# Designing a nanobody against a Cellvibrio cupredoxin domain-containing protein

The target is a cupredoxin domain-containing protein from Cellvibrio: MKWSLGKYSWFLLFLASNVCAIDACPTFTIAITKNIVDPDILVVPANTKIKLIILNNDQTPEEFESRPLKVKKIIMGKTQVIVFIGPLPAGDYTFTGAYHPRSTGGVVRATSPVEVKK

The starting binder is a nanobody, numbered sequentially rather than by an antibody scheme: QVQLQESGGGLVQPGGSLTLSCAASGYTSSIDFMGWFRQAPGKENEGVAAIRRRDGETTYADSVKGRFTISRDNAKDTVYLRMNSLKPEDTAIYYCASWGRNYDSDNGIKYWGQGTQVTVSS

Co-folded model of the target and the binder:
């Protein structure tokens, strides 16, 4: 009986699922302080669902708004909210604070998790 | 100017319910948000819930989501905070607050009530 298991070499090429459970998603934070976001450019892995914590350190309410991220979320002063974004193709995704659009704004930059040749 | 008057605080057992109210008077047409902050002894204040007047959008702190409901009666310029499933950690002074519209300014007009005590204790 021949063990034609040449195929099983393959086979363990398995499908490592890249889907994160909600509580296992990579987590990133954007903080708003004195109407300025920190970081103003947030780098995240592309093609990955991510957990985004938006912390409002100011007392006034803010509205985190991004058409490219499909997020529109009011955040009370002195609290945080959690939103999930992605998976995002590699690229830049702008956001603003709708109550302070000239000062409260930044970019989510999705980069490939595998380095690619430029 | 805007004046805010809270009511409805008190002592309640864990798992109980209370409803706070906040009536606004004065120049209430300037209000864009009304909402609630709370401060427990020895802690910083934190936002609890707010409602935007122009469209009724609500927001909640994660710690109260699913247990607290903010609502409004625009004819009375009043907001309500219905608090269900109260826990000892909800014990605080609850303050009503209001903000005006603030586009490209770092301060909206804001007003505070005097606060009402909520105590959750067995």
């Amino acid at each position: 009986m021949k063990w034609s298991l040449g195929k099983y070499s393959w086979f363990l090429l398995f499908l490592a699922s890249n889907v994160c459970a909600i509580d296992a998603c990579p987590t990133f934070t954007i903080a708003i302080t004195k109407n300025i976001v920190d970081p103003d450019i947030l780098v995240v892995p592309a093609n990955t669902k991510i957990k985004l914590i938006i912390l409002n350190n100011d007392q006034t309410p803010e509205e985190f708004e991004s058409r490219p991220l499909k997020v529109k979320k009011i955040i009370m002063g002195k609290t945080q909210v959690i939103v999930f974004i992605g998976p995002l193709p590699a690229g830049d995704y702008t956001f603003t604070g709708a109550y302070h659009p000239r000062s409260t704004g930044g970019v989510v930059r999705a980069t490939s998790p595998v380095e690619v040749k430029k | 100017q805007v004046q805010l008057q809270e009511s409805g605080g008190g002592l309640v057992q864990p798992g109980g319910s209370l409803t706070l109210s906040c009536a606004a008077s004065g120049y209430t047409s300037s209000i864009d948000f009304m909402g609630w902050f709370r401060q427990a002894p020895g802690k910083e204040n934190e936002g609890v819930a707010a409602i935007r007047r122009r469209d009724g959008e609500t927001t909640y702190a994660d710690s109260v989501k699913g247990r607290f409901t903010i609502s409004r009666d625009n004819a009375k310029d009043t907001v309500y905070l219905r608090m269900n499933s109260l826990k000892p950690e909800d014990t605080a002074i609850y303050y009503c607050a209001s903000w005006g519209r603030n586009y490209d300014s770092d301060n909206g007009i804001k007003y505070w009530g005097q606060g009402t005590q909520v105590t959750v204790s067995s």

All structures and binding outcomes here are computed predictions, with no experimental measurements behind them.

## Round 1

Problem: What happens when the binder's Thr59 changes to Ile and Asp104 to Pro?

Solution: A large loss is predicted, with no reliable binding pose. Thr59 in CDR2 lies against target Ile74 and Met76 and hydrogen-bonds to the Ile74 backbone. Asp104 in CDR3 makes a backbone hydrogen bond with target Tyr99 and a salt bridge with target Arg102. Isoleucine lacks the hydroxyl, and proline lacks both charge and backbone NH, so either could be responsible.

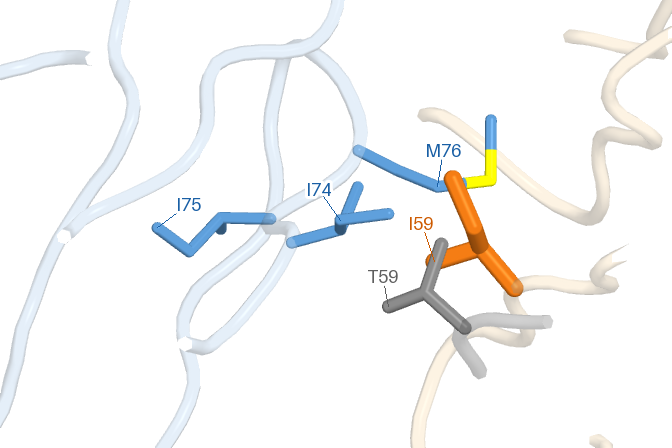
Thr59 to Ile near target Ile74, Ile75 and Met76, with the old side chain gray, the new one orange and target residues blue. These views use one predicted model apiece and draw its polar contacts as dashes; the discussion ignores those that don't recur across predictions.

## Round 2

Problem: How does the binder fare with Phe33 to Asp, Glu57 to Val and Ser105 to Asn?

Solution: Predicted affinity falls sharply, and the complex cannot be modelled with confidence. Phe33 in CDR1 nestles against target Pro61, Ile74 and Tyr99, a largely nonpolar patch that probably suits aspartate poorly. Glu57 also touches target Ile74, while Ser105 only grazes the surface.

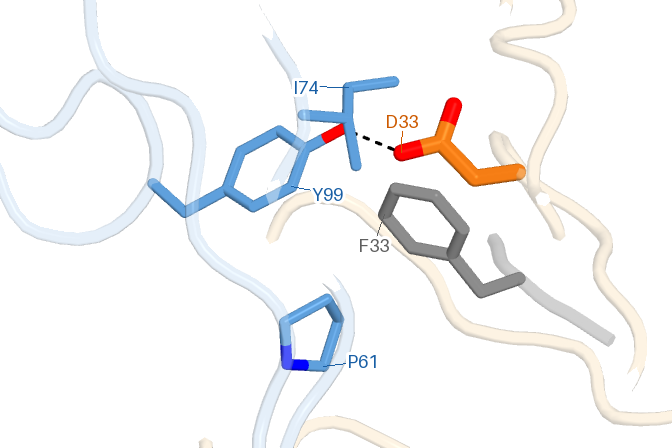
Phe33 to Asp beside target Pro61, Ile74 and Tyr99.

## Round 3

Problem: What follows from Asp32 to Glu, Arg52 to Met and Tyr103 to Phe in the binder?

Solution: Computed binding goes down steeply, leaving no dependable pose. All three original residues meet target Tyr99, Asp32 and Arg52 through hydrogen bonds and Tyr103 through packing. Arg52 also forms a salt bridge with target Glu63, which neutral methionine cannot replace.

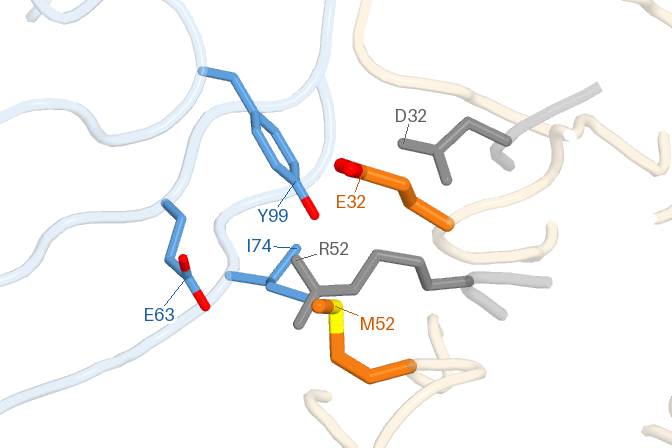
Arg52 to Met and Asp32 to Glu, with target Glu63, Ile74 and Tyr99.

## Round 4

Problem: The binder takes Phe33 to Thr, Asn102 to Leu and Tyr103 to Pro. What is the effect?

Solution: The set is predicted to weaken binding greatly, and placement becomes uncertain. Two aromatic rings that rest on target Tyr99 disappear, plausibly leaving it poorly covered. Asn102 has little contact to lose.

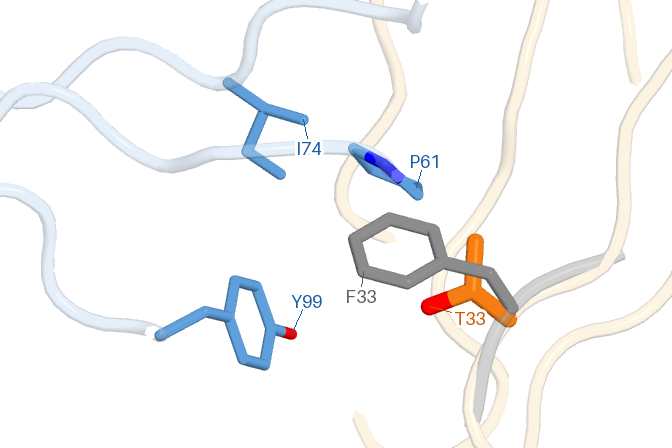
Phe33 to Thr overlaid on the earlier pose, with target Pro61, Ile74 and Tyr99.

## Round 5

Problem: What do Phe33 to Ser, Arg52 to Ala and Asp104 to Gly do to the binder?

Solution: They are expected to reduce affinity severely, and no trustworthy pose emerges. These small residues give up the Phe33 ring and the salt bridges to target Glu63 and Arg102. Their separate costs cannot be distinguished.

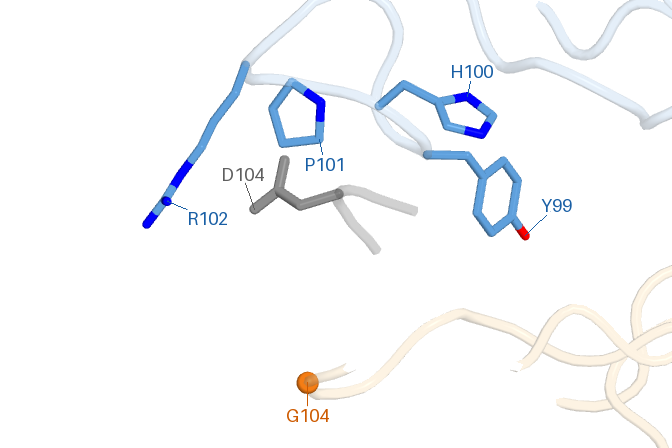
Asp104 to Gly overlaid on the earlier pose, with target Tyr99, His100, Pro101 and Arg102.

## Round 6

Problem: How does the binder respond to two charge reversals, Arg54 to Glu and Asp106 to Lys?

Solution: The result is a large predicted loss without a credible pose. Arg54 in CDR2 hydrogen-bonds to target Tyr99, whereas Asp106 merely brushes target His100. Disrupting that bond or the local charge balance may be the cause.

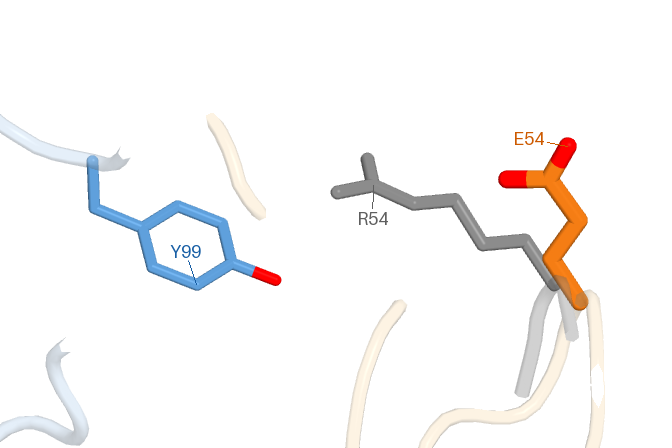
Arg54 to Glu overlaid on the earlier pose, beside target Tyr99.

## Round 7

Problem: What comes of Glu57 to Tyr, Trp99 to Ser and Asn102 to His in the binder?

Solution: Predicted affinity drops far below the current lead's, and the pose is unresolved. Trp99 in CDR3 covers target Thr60 and Pro61, which serine is probably too small to do. The bulkier residue at binder position 57, beside target Ile74, may contribute.

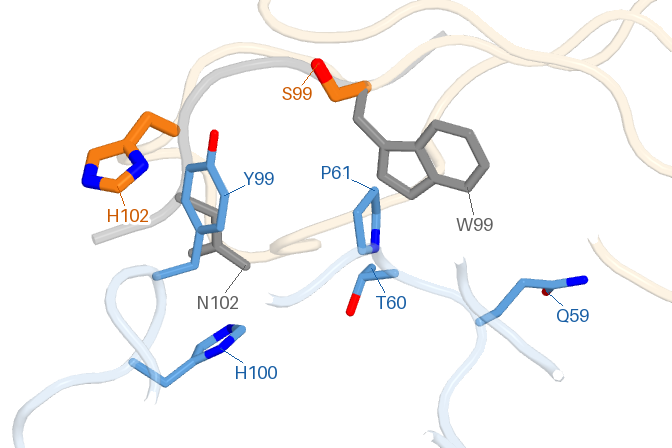
Asn102 to His and Trp99 to Ser overlaid on the earlier pose, with target Gln59, Thr60, Pro61, Tyr99 and His100.

## Round 8

Problem: How do Glu57 to Asp, Trp99 to Tyr and Lys110 to Leu affect the binder?

Solution: Together they bring a predicted gain, and this design becomes the current lead. Asp57 still touches target Ile74, and the binder's new Tyr99 keeps a ring on target Thr60 and Pro61. Leu110 packs against target Gln59, which lysine hardly reached. Binder Asn45 gains a hydrogen bond to that glutamine, while binder Arg101 and Asp106 settle against target Tyr99 and His100, respectively. Closer packing may explain the gain, but no substitution is tested alone.

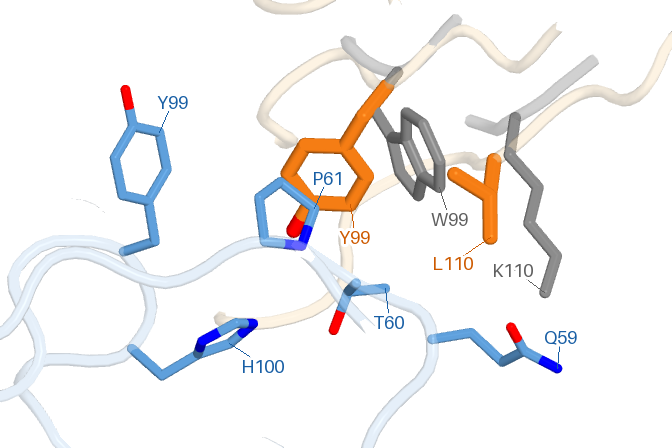
Trp99 to Tyr and Lys110 to Leu, with target Gln59, Thr60, Pro61, Tyr99 and His100.

## Round 9

Problem: What happens to the current lead with Arg101 to Lys and Leu110 to Gln?

Solution: Computed binding goes down sharply. Gln110 no longer holds target Gln59, and binder Asn45 loses its hydrogen bond there. Lys101 trades a bond to the target's Ala98 backbone for a salt bridge with Glu63, but approaches the like-charged target Lys72. Framework Phe37 also leaves target Gly77 and Lys78, suggesting a wider disturbance.

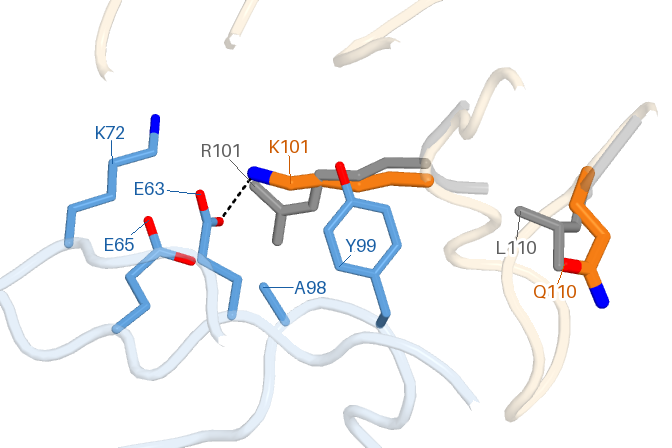
Arg101 to Lys and Leu110 to Gln, with the old binder overlaid on the new pose near target Glu63, Glu65, Lys72, Ala98 and Tyr99.

## Round 10

Problem: What if the binder's Arg101 to Lys is paired with Ser105 to Glu?

Solution: Predicted affinity is essentially unchanged, so the current lead stays. Lys101 rests on target Tyr99 without the bond to Ala98, and Glu105 finds no stable partner. Lysine is tolerated here, which points to Leu110 to Gln as the likelier liability in round 9.

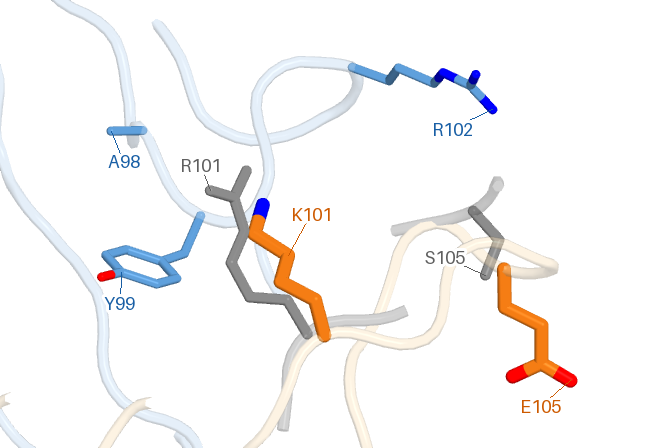
Arg101 to Lys and Ser105 to Glu, with target Ala98, Tyr99 and Arg102.

## Round 11

Problem: How does the current lead fare with Arg52 to Leu, Asp57 to Asn and Tyr99 to His?

Solution: The combination is predicted to weaken binding. Leu52 touches target Ile74 but loses arginine's links to target Glu63 and Tyr99. Asn57 hydrogen-bonds to that glutamate, and His99 still covers target Thr60 and Pro61. However, the binder shifts, and its Glu44 loses a salt bridge with target Lys78. The new contacts apparently fail to compensate.

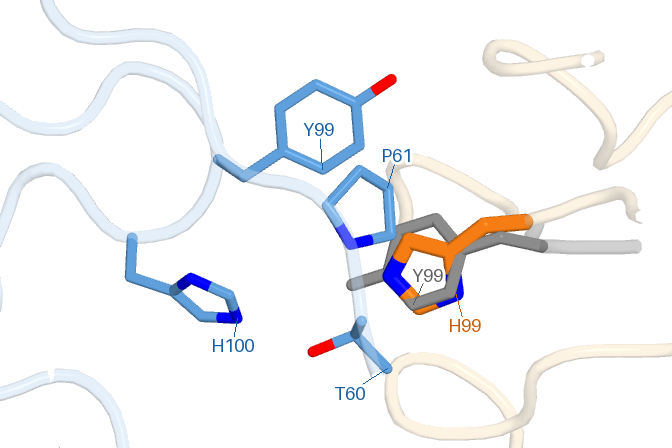
Binder Tyr99 to His, with target Thr60, Pro61, Tyr99 and His100.

## Round 12

Problem: What is the effect of Arg53 to Leu and Asn102 to Asp in the binder?

Solution: Predicted affinity rises, and both substitutions join the current lead. Neither position, in CDR2 and CDR3 respectively, makes lasting target contact before or after, and binder Arg101 even stops packing against target Tyr99. The contacts do not explain this gain.

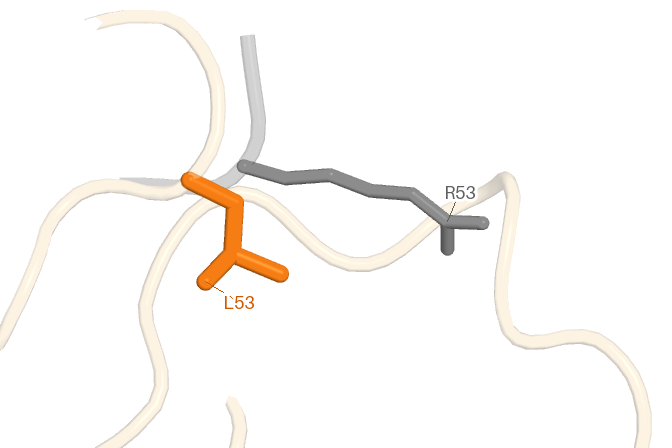
Arg53 to Leu, with no target residue close enough to draw.

## Round 13

Problem: What follows when the current lead takes Arg52 to Leu, Asp106 to Tyr and Leu110 to Asn?

Solution: A large loss is predicted, and no convincing pose remains. Leucine cannot reproduce Arg52's polar links to target Glu63 and Tyr99, and asparagine may cover target Gln59 less well than Leu110. Asp106 is only marginally in contact.

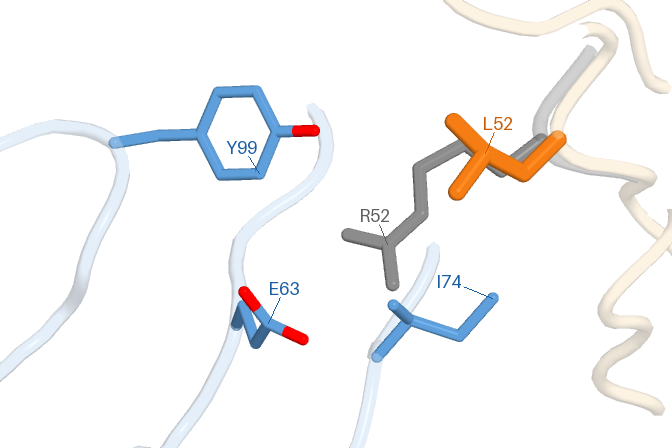
Arg52 to Leu overlaid on the earlier pose, with target Glu63, Ile74 and Tyr99.

## Round 14

Problem: How do Phe33 to Thr and Arg101 to His change the binder's prospects?

Solution: They are expected to reduce affinity greatly. Thr33 hydrogen-bonds to target Tyr99 but abandons the packing on target Pro61 and Ile74. His101 gains contact with that tyrosine, while binder Arg52 loses its hydrogen bond to it and binder Asn107 loses its bond to target His100. New contacts seem a poor exchange for the phenyl ring.

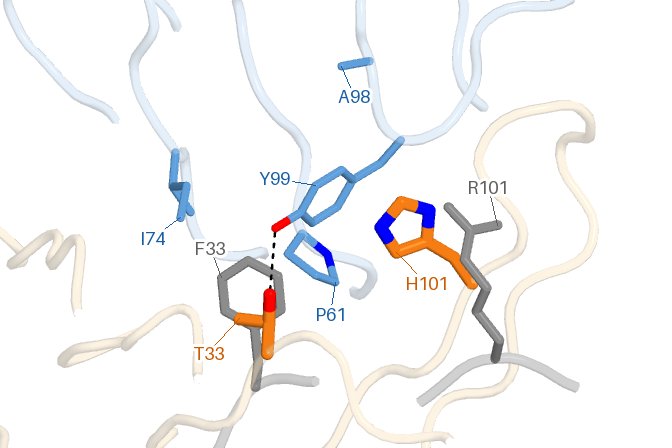
Phe33 to Thr and Arg101 to His, with target Pro61, Ile74, Ala98 and Tyr99.

## Round 15

Problem: What do Asp57 to Phe and Asn107 to Arg do to the current lead?

Solution: Computed binding goes down a long way. Phe57 still meets target Ile74, but binder Thr59 loses contact there and binder Arg52 loses target Glu63, perhaps through crowding. Arg107 fails to keep asparagine's hydrogen bond to target His100.

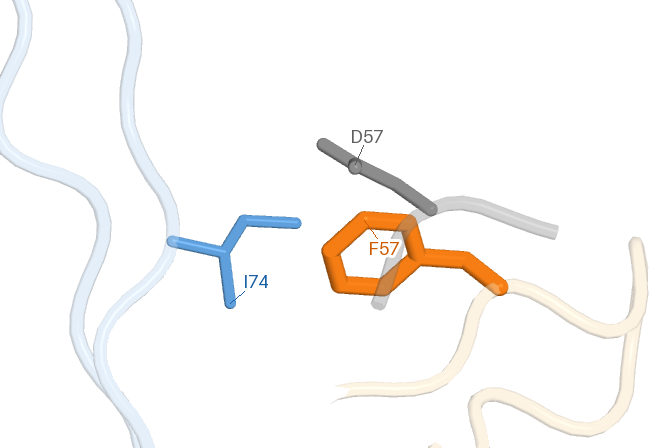
Asp57 to Phe beside target Ile74.

## Round 16

Problem: How does the binder respond to Arg54 to Gln and Tyr99 to Phe?

Solution: Predicted affinity falls steeply. Phe99 stays on target Thr60 and Pro61 but loses target Tyr99, and Gln54 gives up arginine's faint contact with that residue. The bond from binder Asn107 to target His100 also disappears. The missing hydroxyl may matter, though its effect is not isolated.

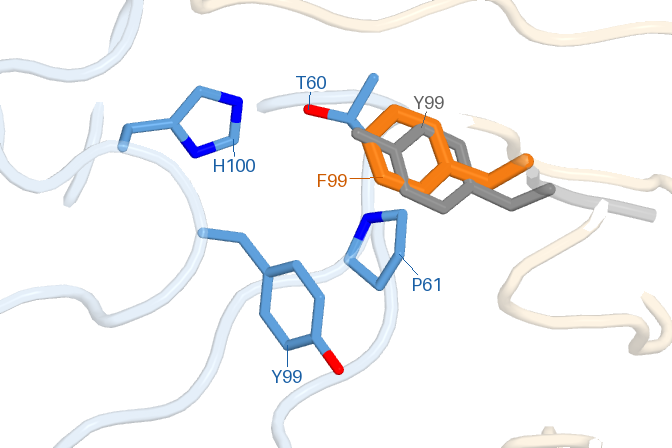
Binder Tyr99 to Phe, with target Thr60, Pro61, Tyr99 and His100.

## Round 17

Problem: What results from Arg54 to Leu and Asp57 to Thr in the binder?

Solution: The pair gives a predicted loss. Thr57 preserves packing on target Ile74, Leu54 has no stable contact, and binder Asn107 again loses target His100. These modest changes only partly explain the result.

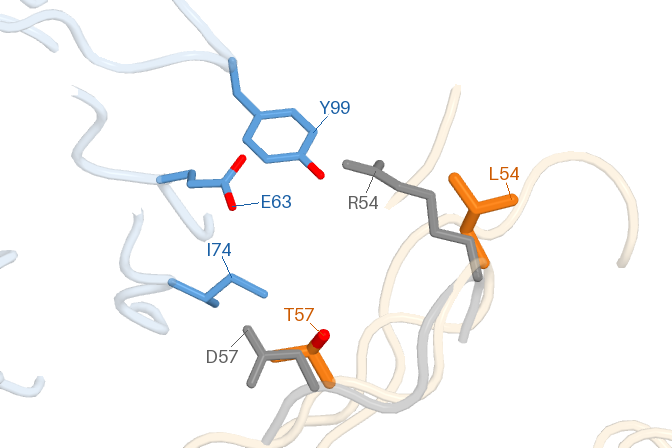
Asp57 to Thr and Arg54 to Leu, with target Glu63, Ile74 and Tyr99.

## Round 18

Problem: How does the current lead fare with Phe33 to Leu, Tyr99 to Gln and Leu110 to Tyr?

Solution: These are predicted to weaken binding markedly. Leu33 keeps phenylalanine's partners, but Gln99 loses target Thr60, and Tyr110 lies on target Thr60 and Pro61 instead of Gln59. Binder Phe37 separates from target Met76, Gly77 and Lys78, suggesting that the changes unseat the framework.

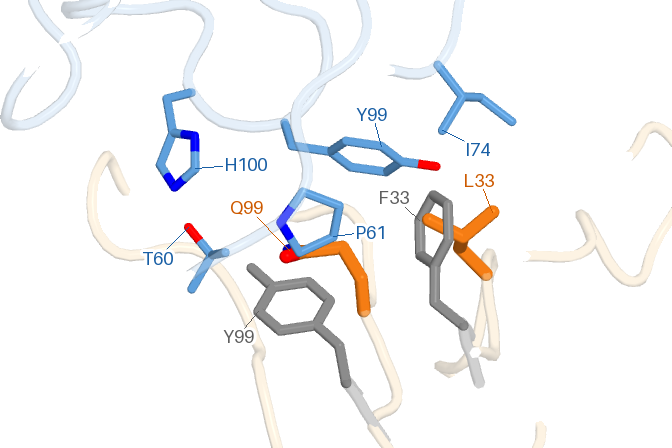
Binder Phe33 to Leu and Tyr99 to Gln, with target Thr60, Pro61, Ile74, Tyr99 and His100.

## What the predictions favor

The best design comes from round 12 and carries Arg53 to Leu, Glu57 to Asp, Trp99 to Tyr, Asn102 to Asp and Lys110 to Leu. It shows a large predicted gain over the start, with a confidently modelled interface.

Its sequence is: QVQLQESGGGLVQPGGSLTLSCAASGYTSSIDFMGWFRQAPGKENEGVAAIRLRDGDTTYADSVKGRFTISRDNAKDTVYLRMNSLKPEDTAIYYCASYGRDYDSDNGILYWGQGTQVTVSS

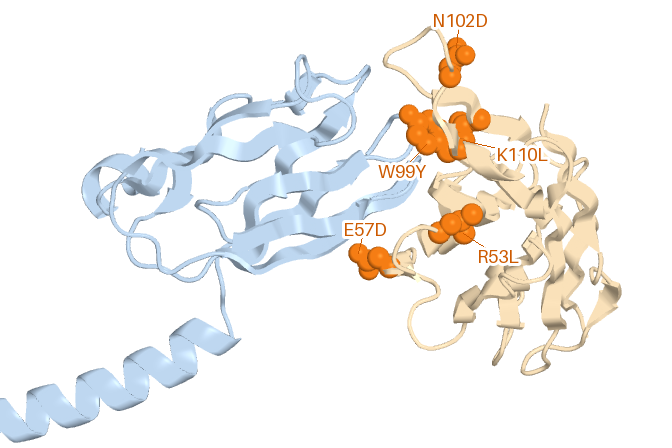
The final complex, with the target pale blue, the binder pale orange and side chains that differ from the start as orange spheres.

The predictions favor aromatic cover around target Pro61, supplied by binder Phe33 and Tyr99, and a nonpolar Leu110 beside Trp112 on target Gln59. Polar partners complete this side of the interface: binder Arg52 pairs its positive charge with target Glu63 and joins Asp32 in hydrogen-bonding to target Tyr99, while binder Asn107 bonds to target His100.

Along target Ile74 to Lys78, the model favors compact binder residues at Ala50, Asp57 and Thr59, with framework Phe37 packing, Gly47 making a backbone bond and Glu44 pairing with target Lys78. Several of these positions are never varied, so their support is only structural.

Because substitutions always come in groups, the warnings are inferences. The predictions argue against small or polar residues at binder position 33, removing the charge at 52, bulky rings at 57, polar amides at 110, and replacing Arg54 or Tyr99. They favor preserving the whole pose over adding contacts that displace the framework.